# Mutating a minibinder against toxin Doc

The target is toxin Doc from Kitasatospora phosalacinea.

Target sequence: MTVHLALDDIVAVTGDEHLVKDAGVLESALHRPQSAMFGVESYPDVWEKAAALADSLANNHPLHDRNKRTAYEAVLLFLHFNDEPFRLPEDPDAPGEHMVAVATHRFAGIPEAAGALRTLLGR

Starting binder sequence: SPEIKEKIKAFMKLVKDVEKKAEGEDKIKAERIYNNLSDFLKGGPPKLIARLYILAGYSLMKRFGVPEADNFAELAEEVSQ

Here is the predicted structure of the unmutated complex.
Amino acid sequence: MTVHLALDDIVAVTGDEHLVKDAGVLESALHRPQSAMFGVESYPDVWEKAAALADSLANNHPLHDRNKRTAYEAVLLFLHFNDEPFRLPEDPDAPGEHMVAVATHRFAGIPEAAGALRTLLGR
Amino acid sequence: SPEIKEKIKAFMKLVKDVEKKAEGEDKIKAERIYNNLSDFLKGGPPKLIARLYILAGYSLMKRFGVPEADNFAELAEEVSQ
């Protein structure tokens, strides 16, 4: 069973509920990893779920600011809640560069973004 | 620091109390927060990761109405120092 982030988890991560621009967009982004069609999950792999979460947070702009940073931190928390091991990159610029790539649509789709996310986090 | 470690242990006791009352995903979150902070005290995950678990645990305590939660409002920042 996958453990999903709630709006309150994002508010906690930001430390500032005033950053929430659109709660409905935020709820939609947090729900995307559990999307399914005809009973088949759109993102069955935990890394694809994490990539979908990051994509929606970074691109749908539920927050006034820090959408890319919050998307990355949400991914880390999501992976931890699901007991998925990973390693933080040694290069301090690598997470930001990854999230810029997400925000500028450099990946062809979620499977490719998930592969890049695995590489970023040593998996 | 020994002071921060004792504060984390006290925080973890409150997380355990929430875990006992919680159901479903909230129970799993509380359990994972507890276990990861336990690992942190043993030299496990880095401070950045522990910070995220403290923030999540604080949020969960506030939602469950734990009155002592406010004693830990700055703990995530203190750990990441």

Every structure and outcome here comes from computer prediction, with nothing measured in the laboratory.

## Glu25His + Ile28Val + Lys29Glu

All three mutations fall in the binder's helix 2. Glu25 hydrogen-bonds to the backbone of target His4, and Ile28 rests on target Val3. Lys29 lies against the target's Val3 and Phe81, hydrogen-bonds to its His4 backbone and forms a salt bridge with its Asp9.

Predicted binding is sharply reduced, so the starting design remains the baseline. The binder shifts: His25 hydrogen-bonds to target Asp83, Val28 has no steady partner and Glu29 only grazes target His80. Binder Arg32 and Ile33 also lose target Phe81. Reversing the charge that faced target Asp9 is a plausible cause, though the three mutations cannot be separated.

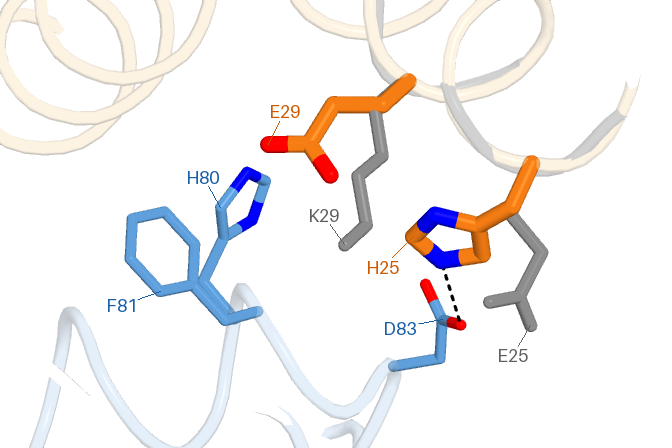
Lys29Glu and Glu25His near target His80, Phe81 and Asp83, with the old binder laid onto the new pose, old side chains in gray, new ones in orange and target residues in blue. Each close-up shows one of several predicted models, with close polar atoms joined by dashes; the text follows the consensus of the predictions, so the two can differ.

## Glu78Met

Glu78, in binder helix 4, makes no steady contact with the target. Methionine leaves predicted binding essentially unchanged and is not kept. It finds no partner either, and a greasier side chain presumably offers little without a surface to cover.

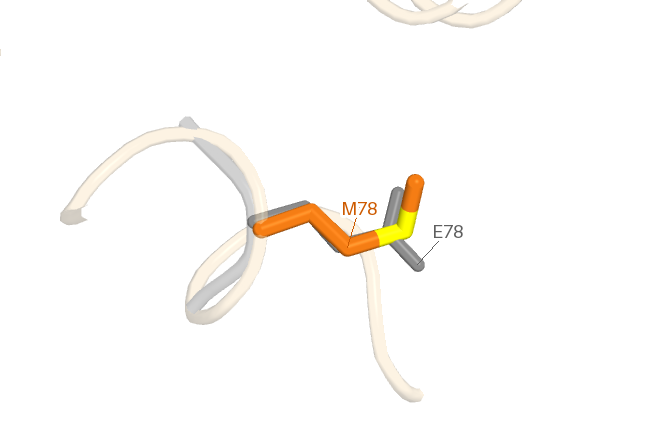
Glu78Met, with no target residue close enough to draw.

## Asn36Val

Asn36, in binder helix 2, just brushes target His80. With valine here, predicted binding is reduced, and the baseline stands.

Val36 does settle against target His80, while contact with target Leu77 passes from binder Ala56 to Tyr53. The contacts do not clearly explain the loss, although valine's β-branched side chain generally suits helices poorly.

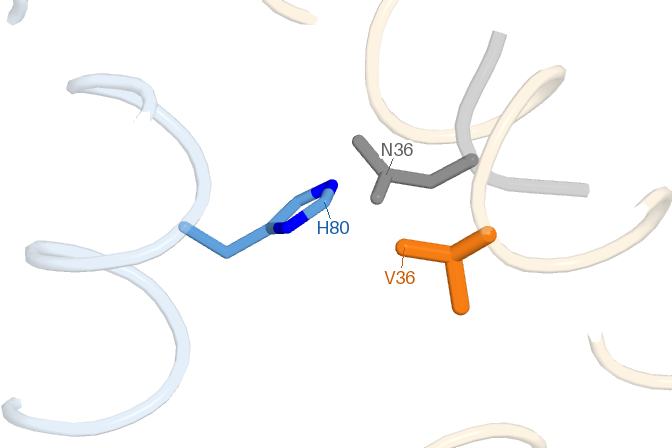
Asn36Val beside target His80.

## Ala56Tyr

Ala56, in binder helix 3, sets its methyl group against target Leu77. Tyrosine greatly reduces predicted binding and is discarded.

The complex can no longer be modelled with confidence. The helix probably sits too close to the target here to admit an aromatic ring.

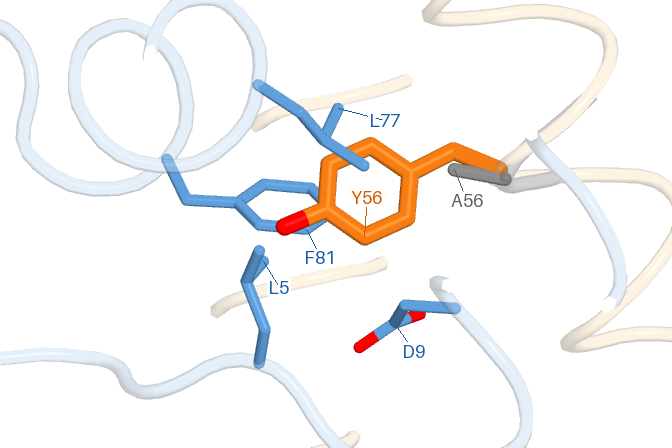
Ala56Tyr laid onto the earlier design's pose, near target Leu5, Asp9, Leu77 and Phe81.

## Arg32Pro

Arg32, in binder helix 2, lies across the target's Phe81 and Asp83, hydrogen-bonding to the backbone of the first and forming a salt bridge with the second. Predicted binding is heavily reduced with proline, so arginine stays.

No reliable pose emerges. Proline cannot reproduce arginine's polar contacts and lacks the backbone NH that a helix relies on, so it may damage both interface and fold.

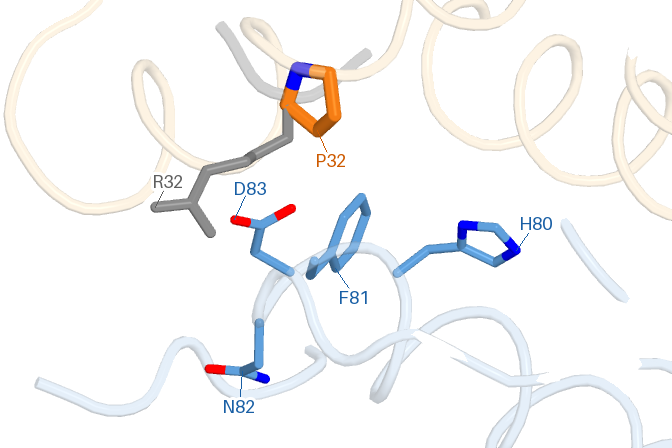
Arg32Pro near target His80, Phe81, Asn82 and Asp83.

## Leu48Gly

Leu48, in binder helix 3, leans on Leu88 in a target loop. Removing its side chain leaves predicted binding about the same, and the baseline keeps leucine.

Gly48 has no steady contact with the target, which suggests that this hydrophobic pairing contributes little. A visible contact need not be an important one.

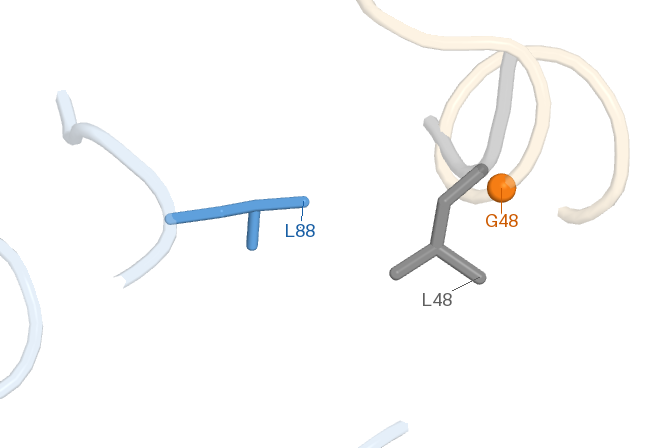
Leu48Gly beside target Leu88.

## Lys29Leu + Glu31Lys + Tyr53Glu

Binder Lys29 links the target's Val3, His4, Asp9 and Phe81, while nearby Glu31 has no steady partner. Tyr53, in helix 3, lies against target His80 and Phe81 and hydrogen-bonds to the His80 backbone.

The combination strongly reduces predicted binding and is dropped. There is no trustworthy pose to inspect. Leucine cannot make the lysine's salt bridge or hydrogen bond, and Glu53 would bring a charge toward a hydrophobic patch. Either could be responsible.

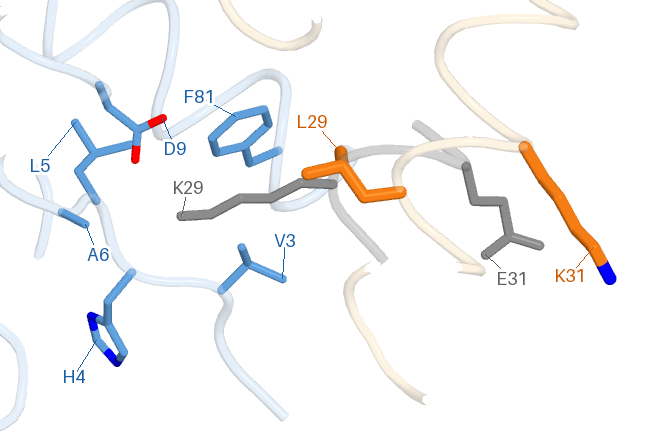
Lys29Leu and Glu31Lys, with target Val3, His4, Leu5, Ala6, Asp9 and Phe81.

## Glu25Ala + Gly44Lys + Tyr53Ser

This design replaces binder Glu25, which hydrogen-bonds to the target His4 backbone, and Tyr53, which covers target His80 and Phe81. Gly44 lies in a binder loop without steady target contact.

Predicted binding is improved, and all three mutations enter the baseline. The new residues touch little: Ala25 grazes target Val3, Ser53 grazes target His80 and Lys44 has no partner. Elsewhere, binder Arg32 gains packing on target His80, and Leu48 on target Leu76. The salt bridge from binder Arg51 to target Glu73 disappears, as does the hydrogen bond from Ser59 to the target Asp8 backbone. Smaller side chains may let the helices seat better, but no single mutation can be credited.

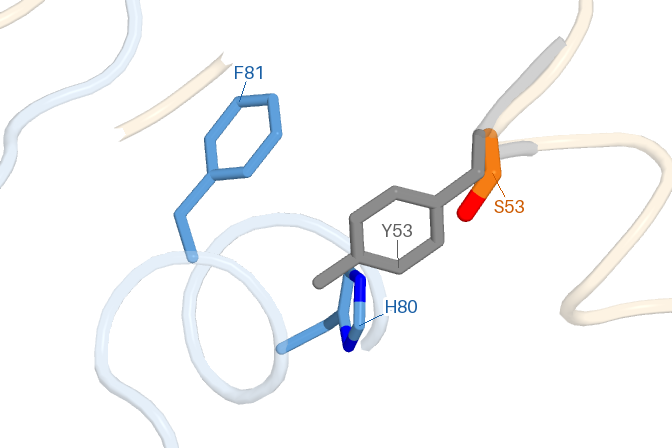
Tyr53Ser beside target His80 and Phe81.

## Ala25Ile + Asn36Lys + Ser53Pro

In the new baseline, binder Ala25 and Ser53 lightly touch target Val3 and His80, respectively, and Asn36 now rests on that histidine. Replacing all three brings a large reduction in predicted binding, and none of the mutations is kept.

Ile25 reaches target Met1, Lys36 stays on target His80 and Pro53 makes no steady contact. Two salt bridges return, but binder Ile49 loses target Leu76, Leu52 loses target Val13 and Arg32 loses its packing on target His80. A proline distorting helix 3 could account for the poorer packing.

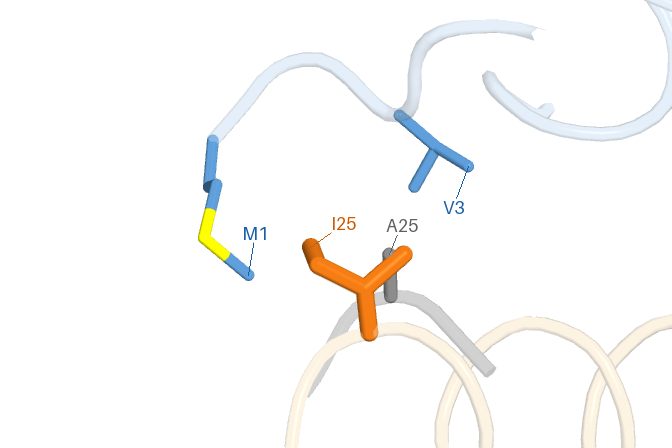
Ala25Ile near target Met1 and Val3.

## Ile33Phe + Ile49Ser + Arg63Leu

Binder Ile33, in helix 2, contacts target Phe81. In helix 3, Ile49 nestles against the target's Leu76, Phe86 and Leu88, and Arg63 forms a salt bridge with its Asp8.

Predicted binding is much reduced, leaving the baseline as it is. Phe33 reaches both Leu77 and Phe81 on the target, but Ser49 has no steady contact and Leu63 barely meets target Asp8. Binder Pro46 and Leu48 also leave target Leu88. Uncovering the hydrophobic patch beneath Ile49 is a likely cost, although the other two mutations may contribute.

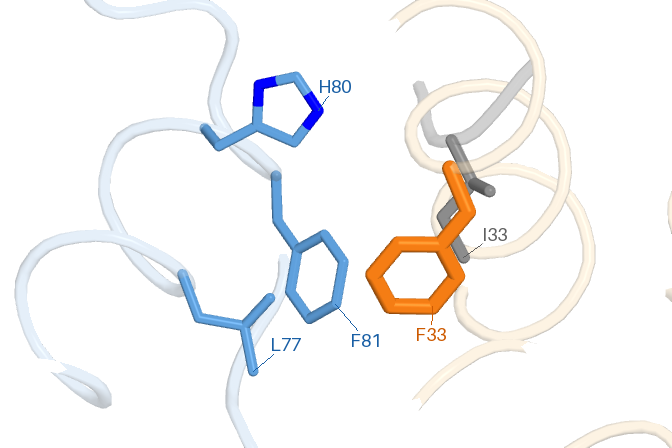
Ile33Phe near target Leu77, His80 and Phe81.

## Ile54Val

Ile54 belongs to binder helix 3 but has no steady target partner. Predicted binding is effectively unchanged by valine, which is not carried forward. Val54 also stays off the target, so trimming one carbon apparently matters little here.

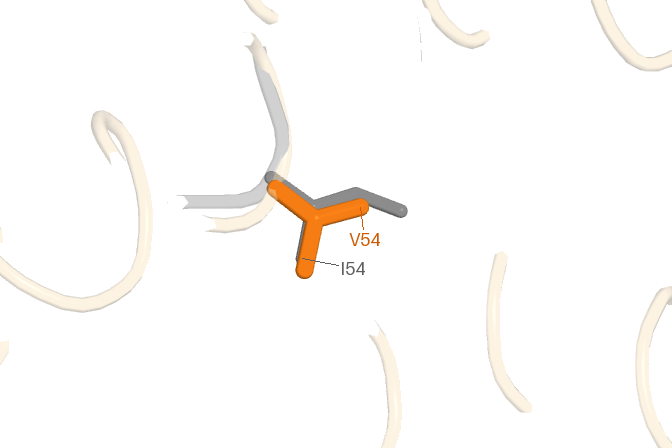
Ile54Val, with no target residue near enough to show.

## Leu55Trp

Leu55, in binder helix 3, fits against target Ala12 and Val13. Tryptophan reduces predicted binding substantially, and leucine is retained.

Trp55 touches target Ala12 and Gly15 but misses Val13, and binder Ala56 comes away from target Leu77. Binder Arg51 regains its salt bridge to target Glu73, evidently without compensating. The large ring may prop the helix away from the surface.

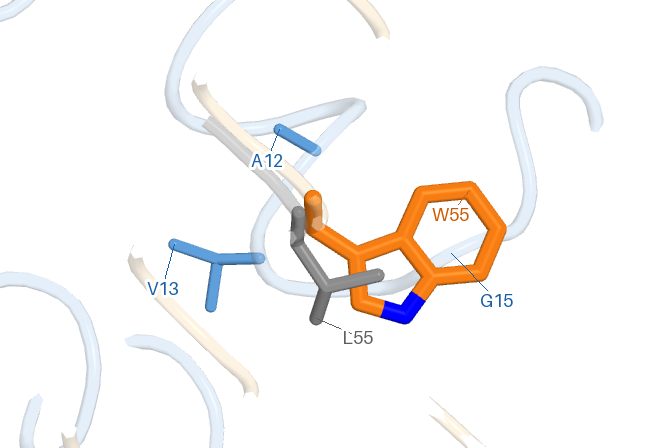
Leu55Trp near target Ala12, Val13 and Gly15.

## Leu52Met

Leu52, in binder helix 3, sits among the target's Val13, Glu73 and Leu76. On changing it to methionine, predicted binding is greatly reduced, so the baseline holds.

Met52 keeps target Glu73 and Leu76 but trades Val13 for Leu77, which binder Ala56 no longer touches. Both side chains are hydrophobic and similar in volume, so shape is the likely difference: branched leucine seems to fit where a longer, flexible chain does not.

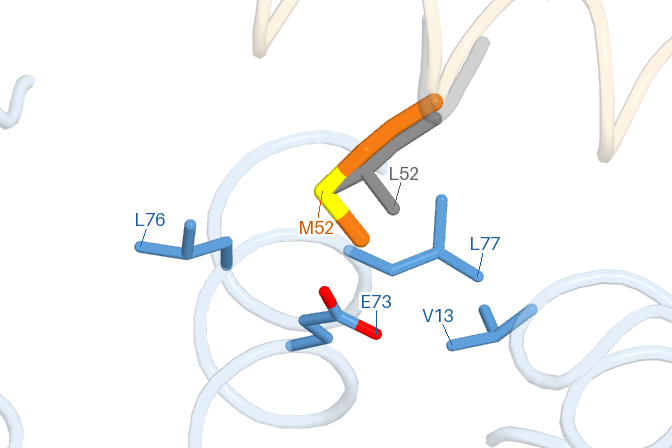
Leu52Met among target Val13, Glu73, Leu76 and Leu77.

## Leu52Phe + Ala56Gly + Ser59Val

These positions run along one face of binder helix 3. Leu52 contacts target Val13, Glu73 and Leu76, Ala56 contacts target Leu77, and Ser59 skims target Asp8 and Ala12.

The result is a steep reduction in predicted binding, and the design is set aside. Like methionine, Phe52 exchanges target Val13 for Leu77. Gly56 loses contact, Val59 presses on target Asp8, and binder Lys29 loses its hydrogen bond to the target His4 backbone. A poor fit at position 52 would agree with the previous design, though glycine may also weaken the helix.

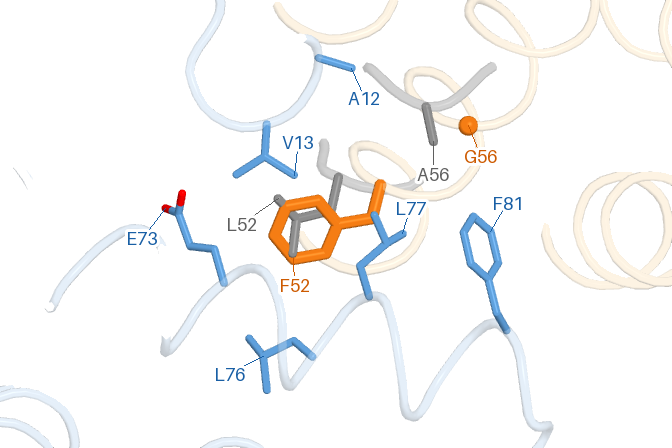
Leu52Phe and Ala56Gly, with target Ala12, Val13, Glu73, Leu76, Leu77 and Phe81.

## Arg63Lys

Arg63, in binder helix 3, forms a salt bridge with target Asp8. Lysine improves predicted binding and joins the baseline.

Lys63 keeps the positive charge yet only brushes target Asp8, so the contacts do not explain the gain. The result does suggest that this salt bridge is dispensable.

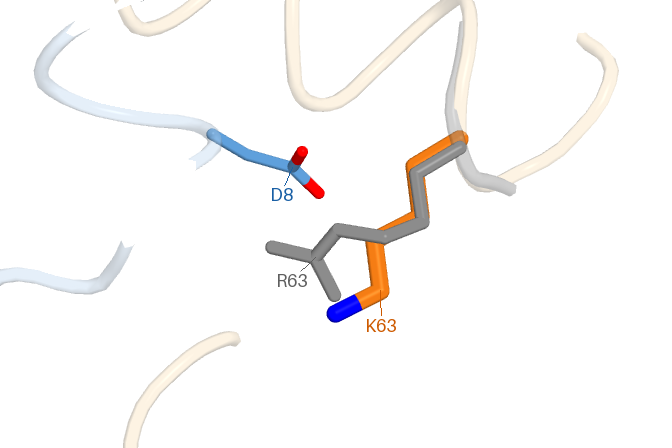
Arg63Lys beside target Asp8.

## Arg51Leu

Arg51, in binder helix 3, now lies close to target Arg69, which carries the same charge. With leucine in its place, predicted binding stays level, and the mutation is not adopted.

Leu51 removes the pairing of like charges but makes no steady contact. Any repulsion may be mild, or offset by attraction to nearby target Glu73.

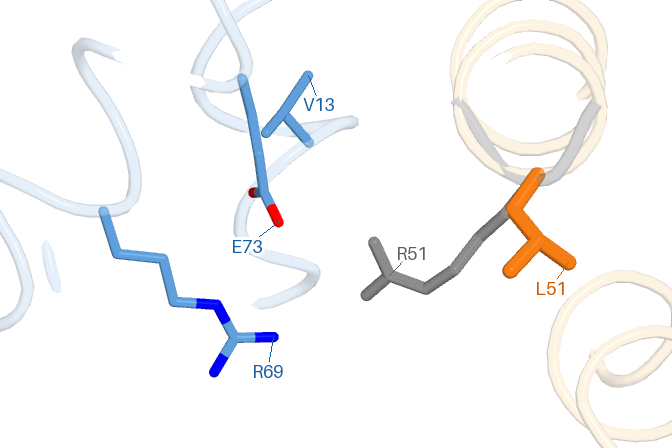
Arg51Leu near target Val13, Arg69 and Glu73.

## Lys29Glu + Leu48Tyr + Ser53Asn

Binder Lys29 still engages the target's Val3, His4, Asp9 and Phe81. Leu48 rests on target Leu76 and Leu88, and Ser53 lightly touches target His80.

Predicted binding is severely reduced, and the baseline stays. The model cannot place this binder confidently. Glu29 would again face the negative charge of target Asp9, a plausible problem, though the larger side chains at positions 48 and 53 could also crowd the interface.

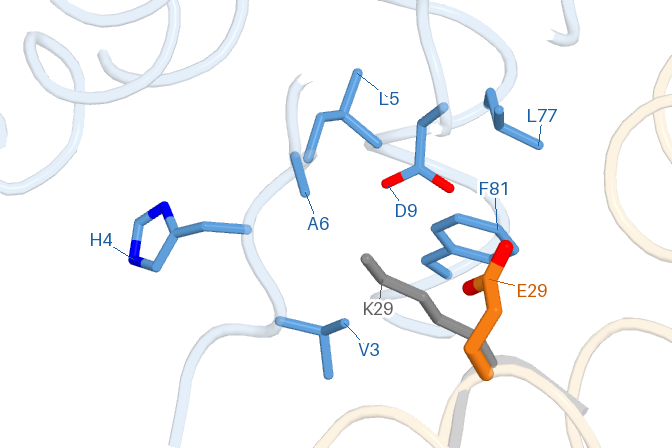
Lys29Glu laid onto the earlier design's pose, with target Val3, His4, Leu5, Ala6, Asp9, Leu77 and Phe81.

## Lys29Leu + Ile33Val + Ile49Pro

This design alters binder Lys29, the partner of target His4 and Asp9, and Ile33, which shares target Phe81 with it. It also replaces Ile49, which covers target Leu76 and Phe86.

Together the mutations reduce predicted binding by a wide margin, and they are not kept. The pose is too uncertain to read. Losing the lysine's polar contacts, shortening a hydrophobic side chain and putting proline into helix 3 could each play a part.

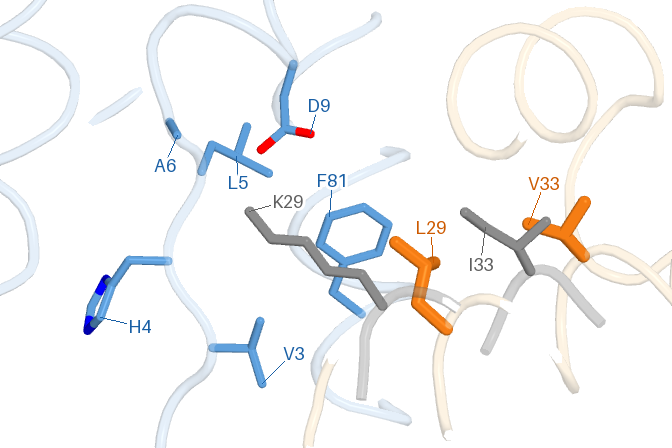
Lys29Leu and Ile33Val, with target Val3, His4, Leu5, Ala6, Asp9 and Phe81.

## What toxin Doc wants from a binder

The best design carries Glu25Ala + Gly44Lys + Tyr53Ser + Arg63Lys. Its predicted binding is greatly improved over the start, and its interface is modelled with confidence.

Final binder sequence: SPEIKEKIKAFMKLVKDVEKKAEGADKIKAERIYNNLSDFLKGKPPKLIARLSILAGYSLMKKFGVPEADNFAELAEEVSQ

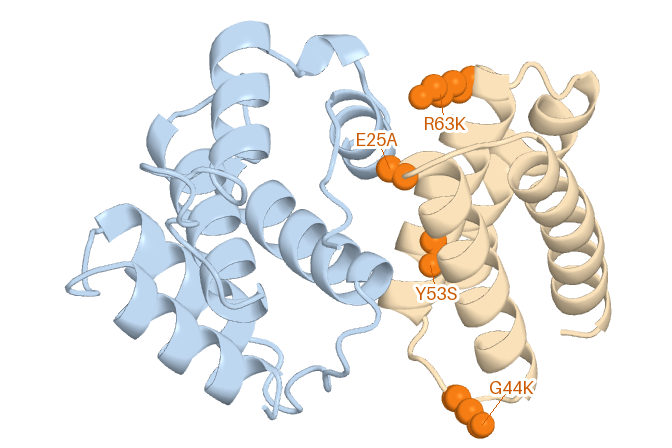
The whole final complex, with the target in pale blue, the binder in pale orange and side chains that differ from the start as orange spheres.

On binder helix 3, the predictions favor closely fitted hydrophobic side chains: Leu52 against target Val13, Glu73 and Leu76, Leu55 against target Val13, and small Ala56 against target Leu77. Single mutations support each of these. Ile49, over target Leu76 and Phe86, also looks worth keeping, though it was changed only in combination.

On helix 2, they favor Lys29, whose charge meets target Asp9 and whose chain lies along target Val3 and Phe81. Every design lacking it fares far worse, although each carries other mutations too. Arg32 and Ile33 complete the cover of target Phe81, and Asn36 is preferred to valine beside target His80.

Lysine is favored over arginine at binder position 63. Ala25, Lys44 and Ser53 are supported only as a group, while positions 48, 51, 54 and 78 each tolerate the single mutation tried.

The predictions argue against bulky rings at binder positions 55 and 56, reshaping Leu52, a negative charge facing target Asp9, and proline in either interface helix. On this surface, they favor a close fit over extra bulk or additional salt bridges.